# Side chains at the interface of a minibinder and an Rrf2 regulator

Our target is an Rrf2 family transcriptional regulator from Pseudomonadota: MKLSDGVEQAIHSVTLLAGLSPAGLLSAAALAEYHGVSPSYLLKHLQALSAAGILQTLPGPKGGYRLGRAPAEISLLDIVLAVEGAGPAFRCQEIRRRGPNPLPPGCAMLAGPCRINTAMQRAEQAYRAELRSVSIASIIADVSALDDGSIAKRSGSFLQAHERIPIQKA

Our starting design is a minibinder of 68 residues: NEKIRILKKLIRIVDGIMFDAAIRTIRLLGKNHDSKNTKKDVKKLVKISSKGYAIFMKLKKELRKAQQ

Let's begin with the site. The binder's first helix lays M18, F19 and A22 across a nonpolar patch formed by target P71, A137, I140 and A141. Further along, I26 and L29 meet target A152, and R27 hydrogen-bonds to the backbone of target L20. Binder D15 rests on target S138, near the like charge of target D142. From the second helix, Y53 covers target A145 and L146.

Everything I say about structures and binding comes from computational prediction, not measurement. We compare each variant with the best design so far, which I call the template.

## 1. A22V

If A22V goes ahead, the template is predicted to remain by far the better binder. A22 sits against target I140, and with valine the complex cannot be modelled reliably. I infer that a branched side chain is awkward in this space.

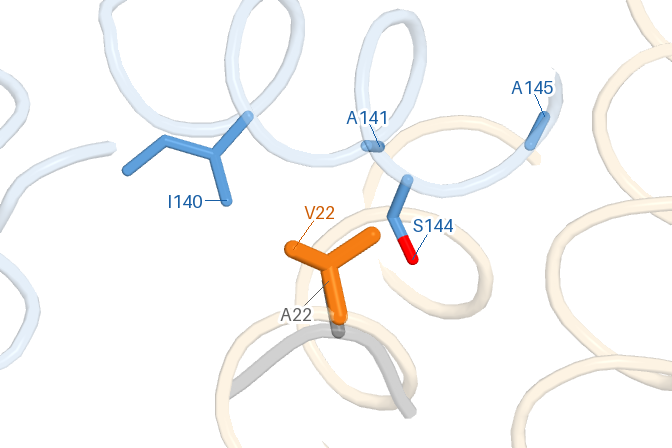
A22V is overlaid on the earlier pose near target I140 and S144, with the old side chain gray, the new one orange and target residues blue. Only one of the repeated predictions is pictured each time, with dashes for its possible hydrogen bonds; some don't hold up in repeat predictions, and the text doesn't count them.

## 2. I26V

If I26V is tested, it should come out behind the template. I26 leans on target A152, while the valine variant has no dependable placement. Valine is a carbon shorter, so lost reach is one possible reason.

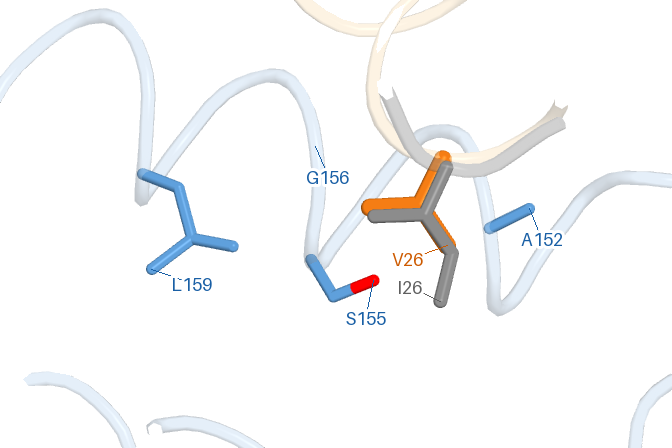
I26V is shown with target A152, S155, G156 and L159.

## 3. F19W

For the F19W variant, the interface is predicted to bind far worse. F19 nestles among target P71, A137 and I140, and with tryptophan the binder's position becomes uncertain. The larger ring may suit that patch poorly.

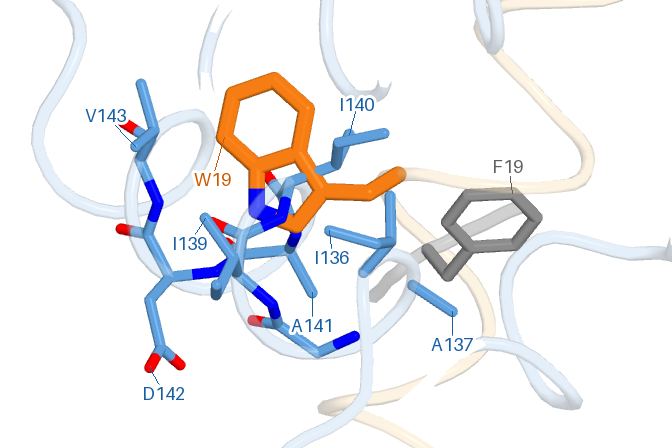
F19W is laid onto the earlier pose beside target A137, I140 and A141.

## 4. D15I/I26K/R27F

The way I read the prediction, D15I/I26K/R27F is a large loss for binding. The original residues touch target S138, A152 and the L20 backbone, respectively, but the variant gives no trustworthy arrangement to compare. Phenylalanine's side chain cannot supply arginine's hydrogen bond, although we cannot blame any single mutation.

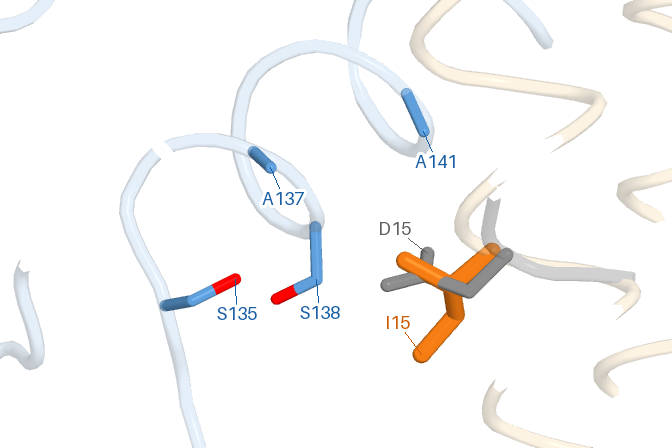
D15I is superimposed on the earlier pose near target S135, S138 and A141.

## 5. Y53W

Set against the template, Y53W is inferior in computed binding. Tyrosine lies over target A145 and L146, whereas tryptophan leaves the docking unresolved. Perhaps the fused rings are too bulky here.

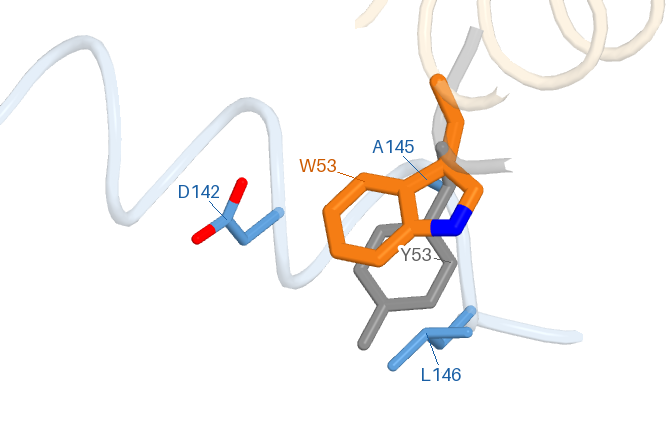
Y53W appears beside target D142, A145 and L146.

## 6. V46R

Once V46R is made, the binder is expected to grip the target far more tightly. V46, on the second helix, has no lasting contact with the target. Arginine reaches a target loop, hydrogen-bonding to the backbone of D147 and lying against D148. Its length and positive charge plausibly suit this acidic stretch. We carry V46R forward.

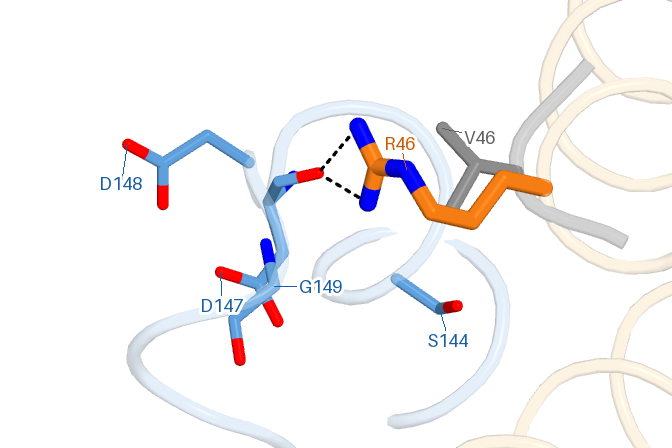
V46R is shown with target D147, D148 and G149.

## 7. F56K

If F56K goes ahead, the template is predicted to be outperformed by a wide margin. F56, also on the second helix, has no consistent partner on the target. Lysine forms a salt bridge with target D142 and a hydrogen bond to target S138. I suspect it also eases the repulsion between binder D15 and target D142.

Elsewhere, binder S49 picks up target A145 and binder Y53 picks up target D142, while binder A22 eases off target I140. F56K joins the template.

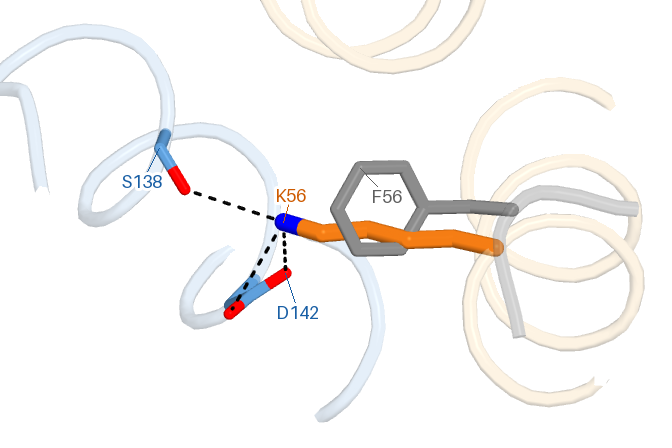
F56K is drawn with target S138 and D142.

## 8. D15Y/A22H/L29V

If D15Y/A22H/L29V is tested, it should trail the template. On the first helix, Y15 touches target S138 and A141 but lacks the hydrogen bond that D15 now makes to S138. H22 reaches target I140, S144 and A152, while V29 keeps target A152 and drops K153. Binder N32 also loses a hydrogen bond to that lysine, and binder Y53 leaves target L146. The losses may outweigh the added packing.

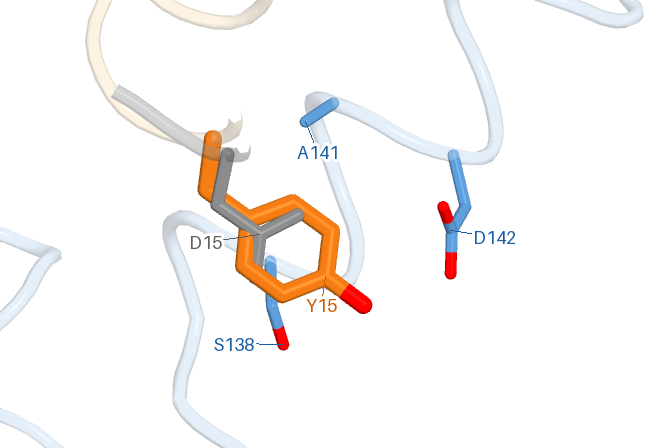
D15Y appears with target S138, A141 and D142.

## 9. F19W

For F19W on the present template, the modelled interface binds worse. This time we can place the tryptophan, and it meets target P71, A137 and I140 just as phenylalanine does. The contacts don't explain the difference, but both backgrounds favor phenylalanine.

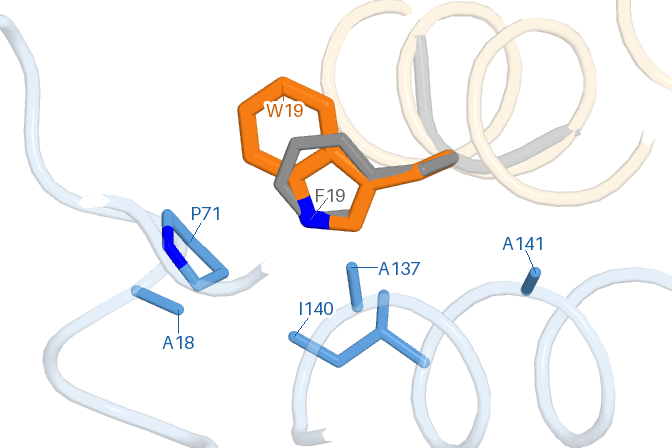
F19W is shown among target P71, A137 and I140.

## 10. I26S/G30K/S49I

As I see it, I26S/G30K/S49I is a heavy predicted loss for binding. S26 only grazes target A152, where isoleucine was seated. K30 adds packing against target G156 and a hydrogen bond to Q160, and position 49 trades target A145 for A141. The whole binder shifts, taking D15 away from target S138. That displacement may be the cost, though its cause isn't isolated.

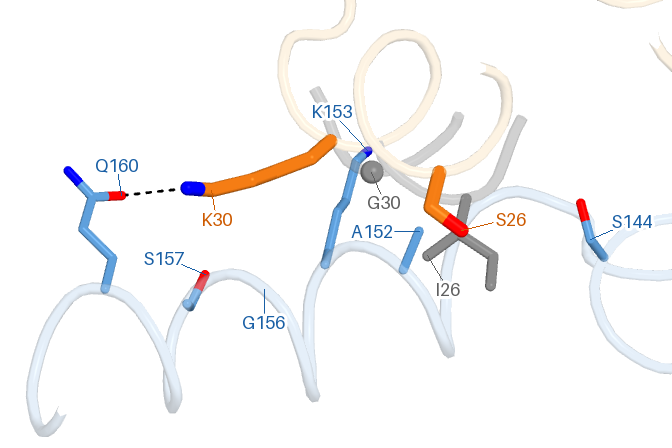
G30K and I26S are shown near target A152, G156 and Q160, with the old binder laid onto the new pose.

## 11. D15P/M18A/F19I

Compared with the template, D15P/M18A/F19I is far inferior in predicted binding. D15, M18 and F19 ordinarily engage target S138, A141 and the patch around I140, and their replacements yield no convincing complex. Proline may disturb the first helix, and the smaller side chains at 18 and 19 may leave the patch poorly covered.

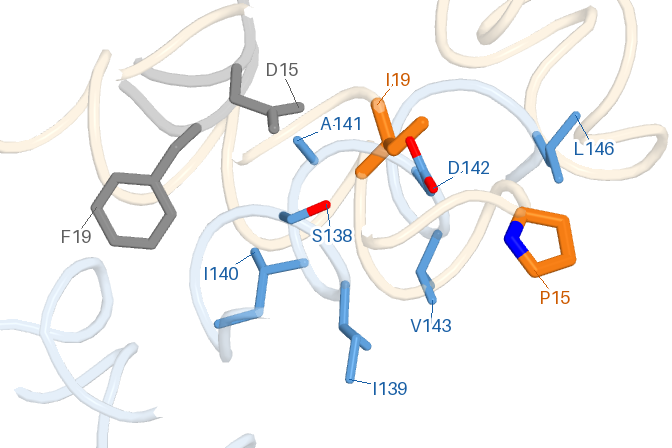
D15P and F19I are overlaid on the earlier pose near target S138, I140, A141 and D142.

## 12. D15K/A22V/I23M

Once D15K/A22V/I23M is made, we expect a much looser grip on the target. K15 still touches target S138 but without a hydrogen bond, and binder K56 loses its own bond to that serine. V22 presses closer to target I140 and S144, while M23, like isoleucine, only skims the surface. Reversing the charge near target D142 sounds attractive, but this combination seems to upset the polar contacts around S138.

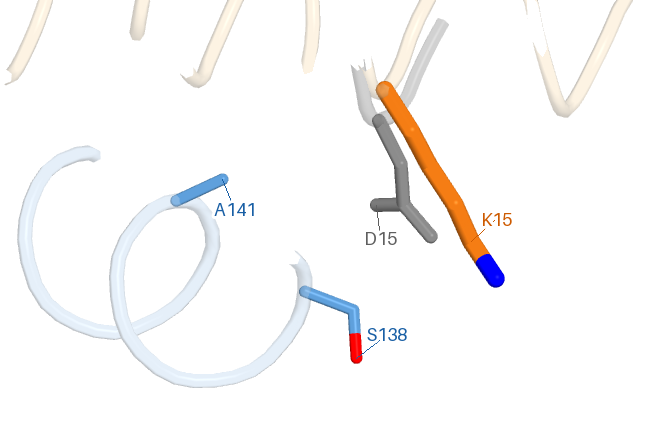
D15K is drawn beside target S138 and A141.

## 13. D15E/I26M/G30Y

If D15E/I26M/G30Y goes ahead, the template is predicted to stay much the better binder. M26 spreads from target A152 to G19, G156 and L159, and Y30 covers target G156 and Q160, which glycine scarcely reached. However, E15 lacks the hydrogen bond to target S138, and binder L29 and N32 both let go of target K153. The new packing apparently fails to repay those losses.

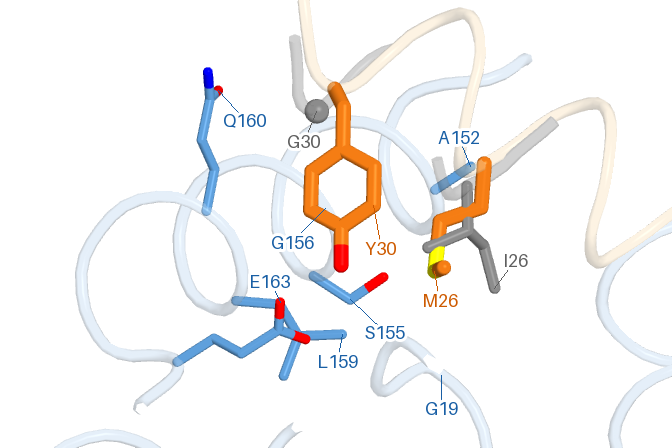
I26M and G30Y appear with target G19, A152, G156, L159 and Q160.

## 14. Y53F

If Y53F is tested, it should come out about level with the template. Phenylalanine keeps the contacts with target D142, A145 and L146, suggesting that the hydroxyl is dispensable. Binder N32 loses its hydrogen bond to target K153 at no evident cost. The template keeps tyrosine.

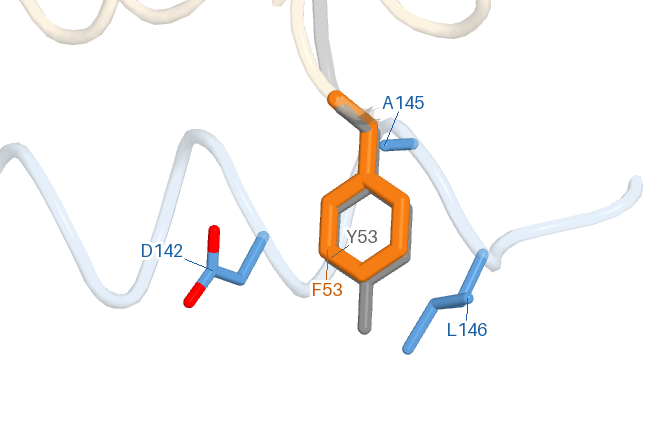
Y53F is shown against target D142, A145 and L146.

## 15. Y53I

For the Y53I variant, the interface is computed to bind about the same. Of tyrosine's partners, isoleucine retains only target A145. Binder S49 moves to hydrogen-bond with target S144, while binder D15 and N32 lose their hydrogen bonds to the target. A ring at 53 therefore seems optional, and the template is unchanged.

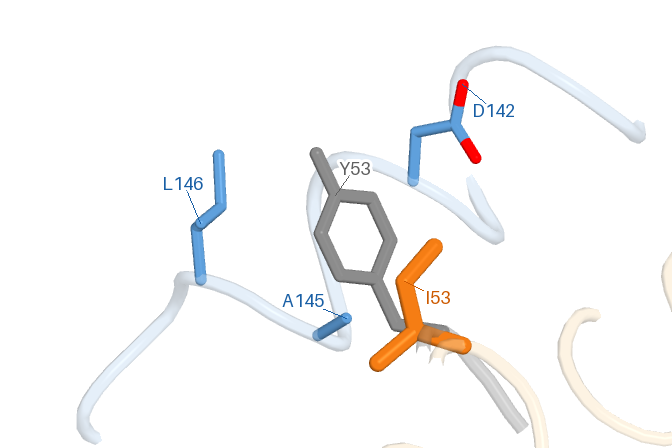
Y53I is drawn with target D142, A145 and L146.

## 16. K31Q

To my eye, the prediction makes K31Q a non-event for binding. Lysine and glutamine alike only brush target Q160 from the first helix, so there is probably little to gain or lose. K31 stays.

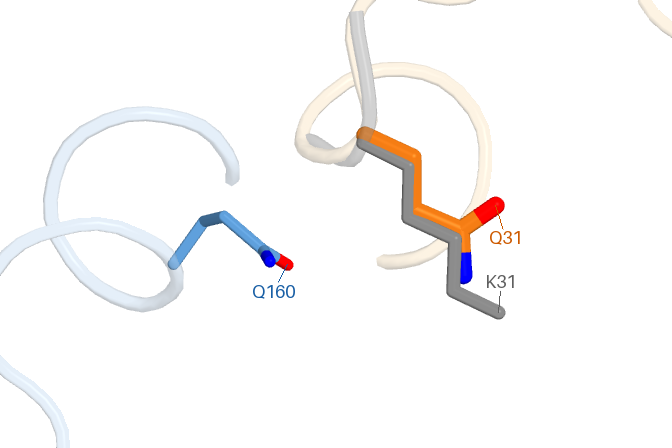
K31Q appears next to target Q160.

## 17. I26Q/H33P/S49L

Set against the template, I26Q/H33P/S49L is superior in modelled binding. Q26 exchanges target A152 for S155 and G156, hydrogen-bonding to the serine. In the binder's loop, P33 rests against target K153, where histidine had no stable contact. L49 covers target S144 as well as A145, and binder N32 gives up its bond to K153. Any of these mutations could contribute, and we carry them forward together.

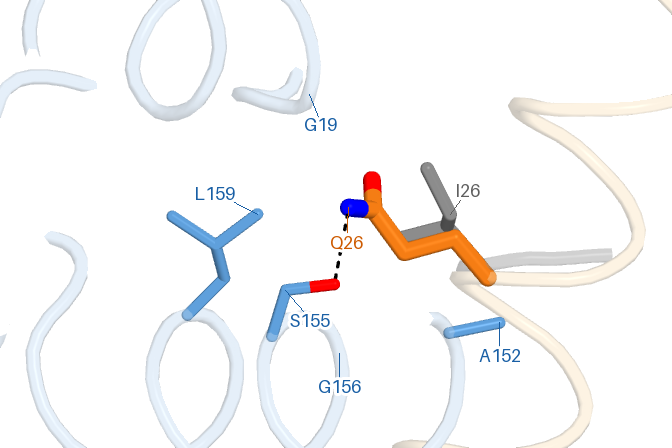
I26Q is shown with target A152, S155 and G156.

## 18. Q26H/L49Y/Y53K

Once Q26H/L49Y/Y53K is made, the binder is predicted to hold the target far more loosely. H26 preserves a hydrogen bond to target S155, and Y49 makes one to target D142. But K53 abandons target A145 and L146, and binder D15 parts from target S138. Losing nonpolar cover at 53 may matter, as may the extra bulk at 49, and we cannot separate the effects.

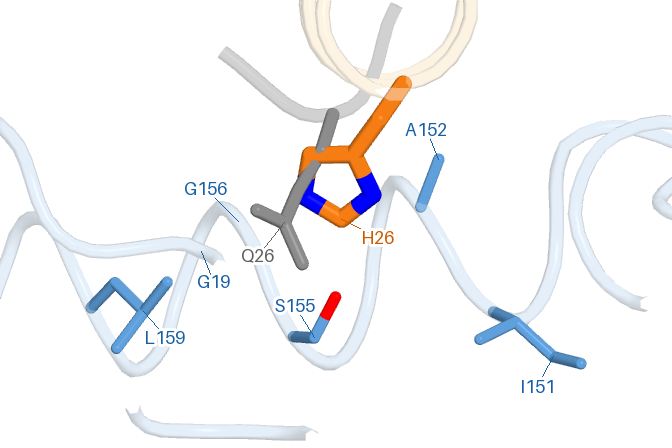
Q26H is drawn near target A152, S155 and G156.

## What this target wants

The best design carries I26Q/H33P/V46R/S49L/F56K and is predicted to bind far better than the start: NEKIRILKKLIRIVDGIMFDAAIRTQRLLGKNPDSKNTKKDVKKLRKILSKGYAIKMKLKKELRKAQQ

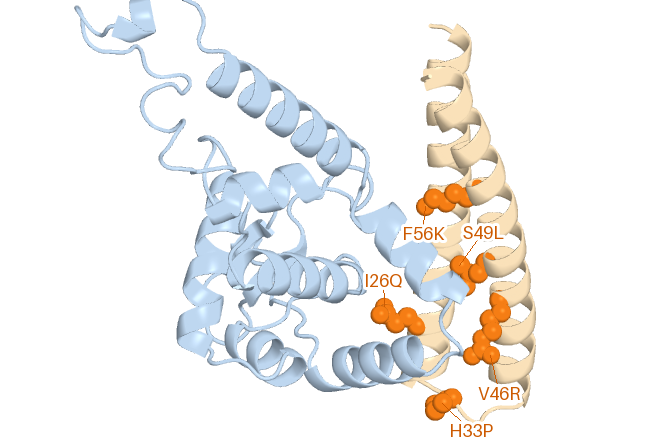
The final complex shows the target in pale blue and the binder in pale orange, with side chains that differ from the start as orange spheres.

The predictions favor a nonpolar center with well-placed polar side chains around it. In the confidently modelled final complex, binder M18 and F19 cover the patch around target I140 and A141, while binder L49 and Y53 cover target S144 through L146. Phenylalanine or isoleucine appears to serve about as well at 53, at least with serine at 49.

The clearest predicted gains come from long, positive side chains on the second helix: R46 beside target D148, and K56 engaging target D142 and S138. On the first helix, D15, Q26 and R27 supply hydrogen bonds to target S138, S155 and the L20 backbone, respectively. Binder L29 and P33 offer nonpolar surfaces to target K153. Remember that Q26, P33 and L49 are supported only as a group.

The predictions argue against tryptophan at binder positions 19 and 53, and against valine at 22 and 26. Every variant replacing D15 also fares worse, though always alongside other mutations. Above all, they discourage adding packing in ways that disturb the contacts already in place.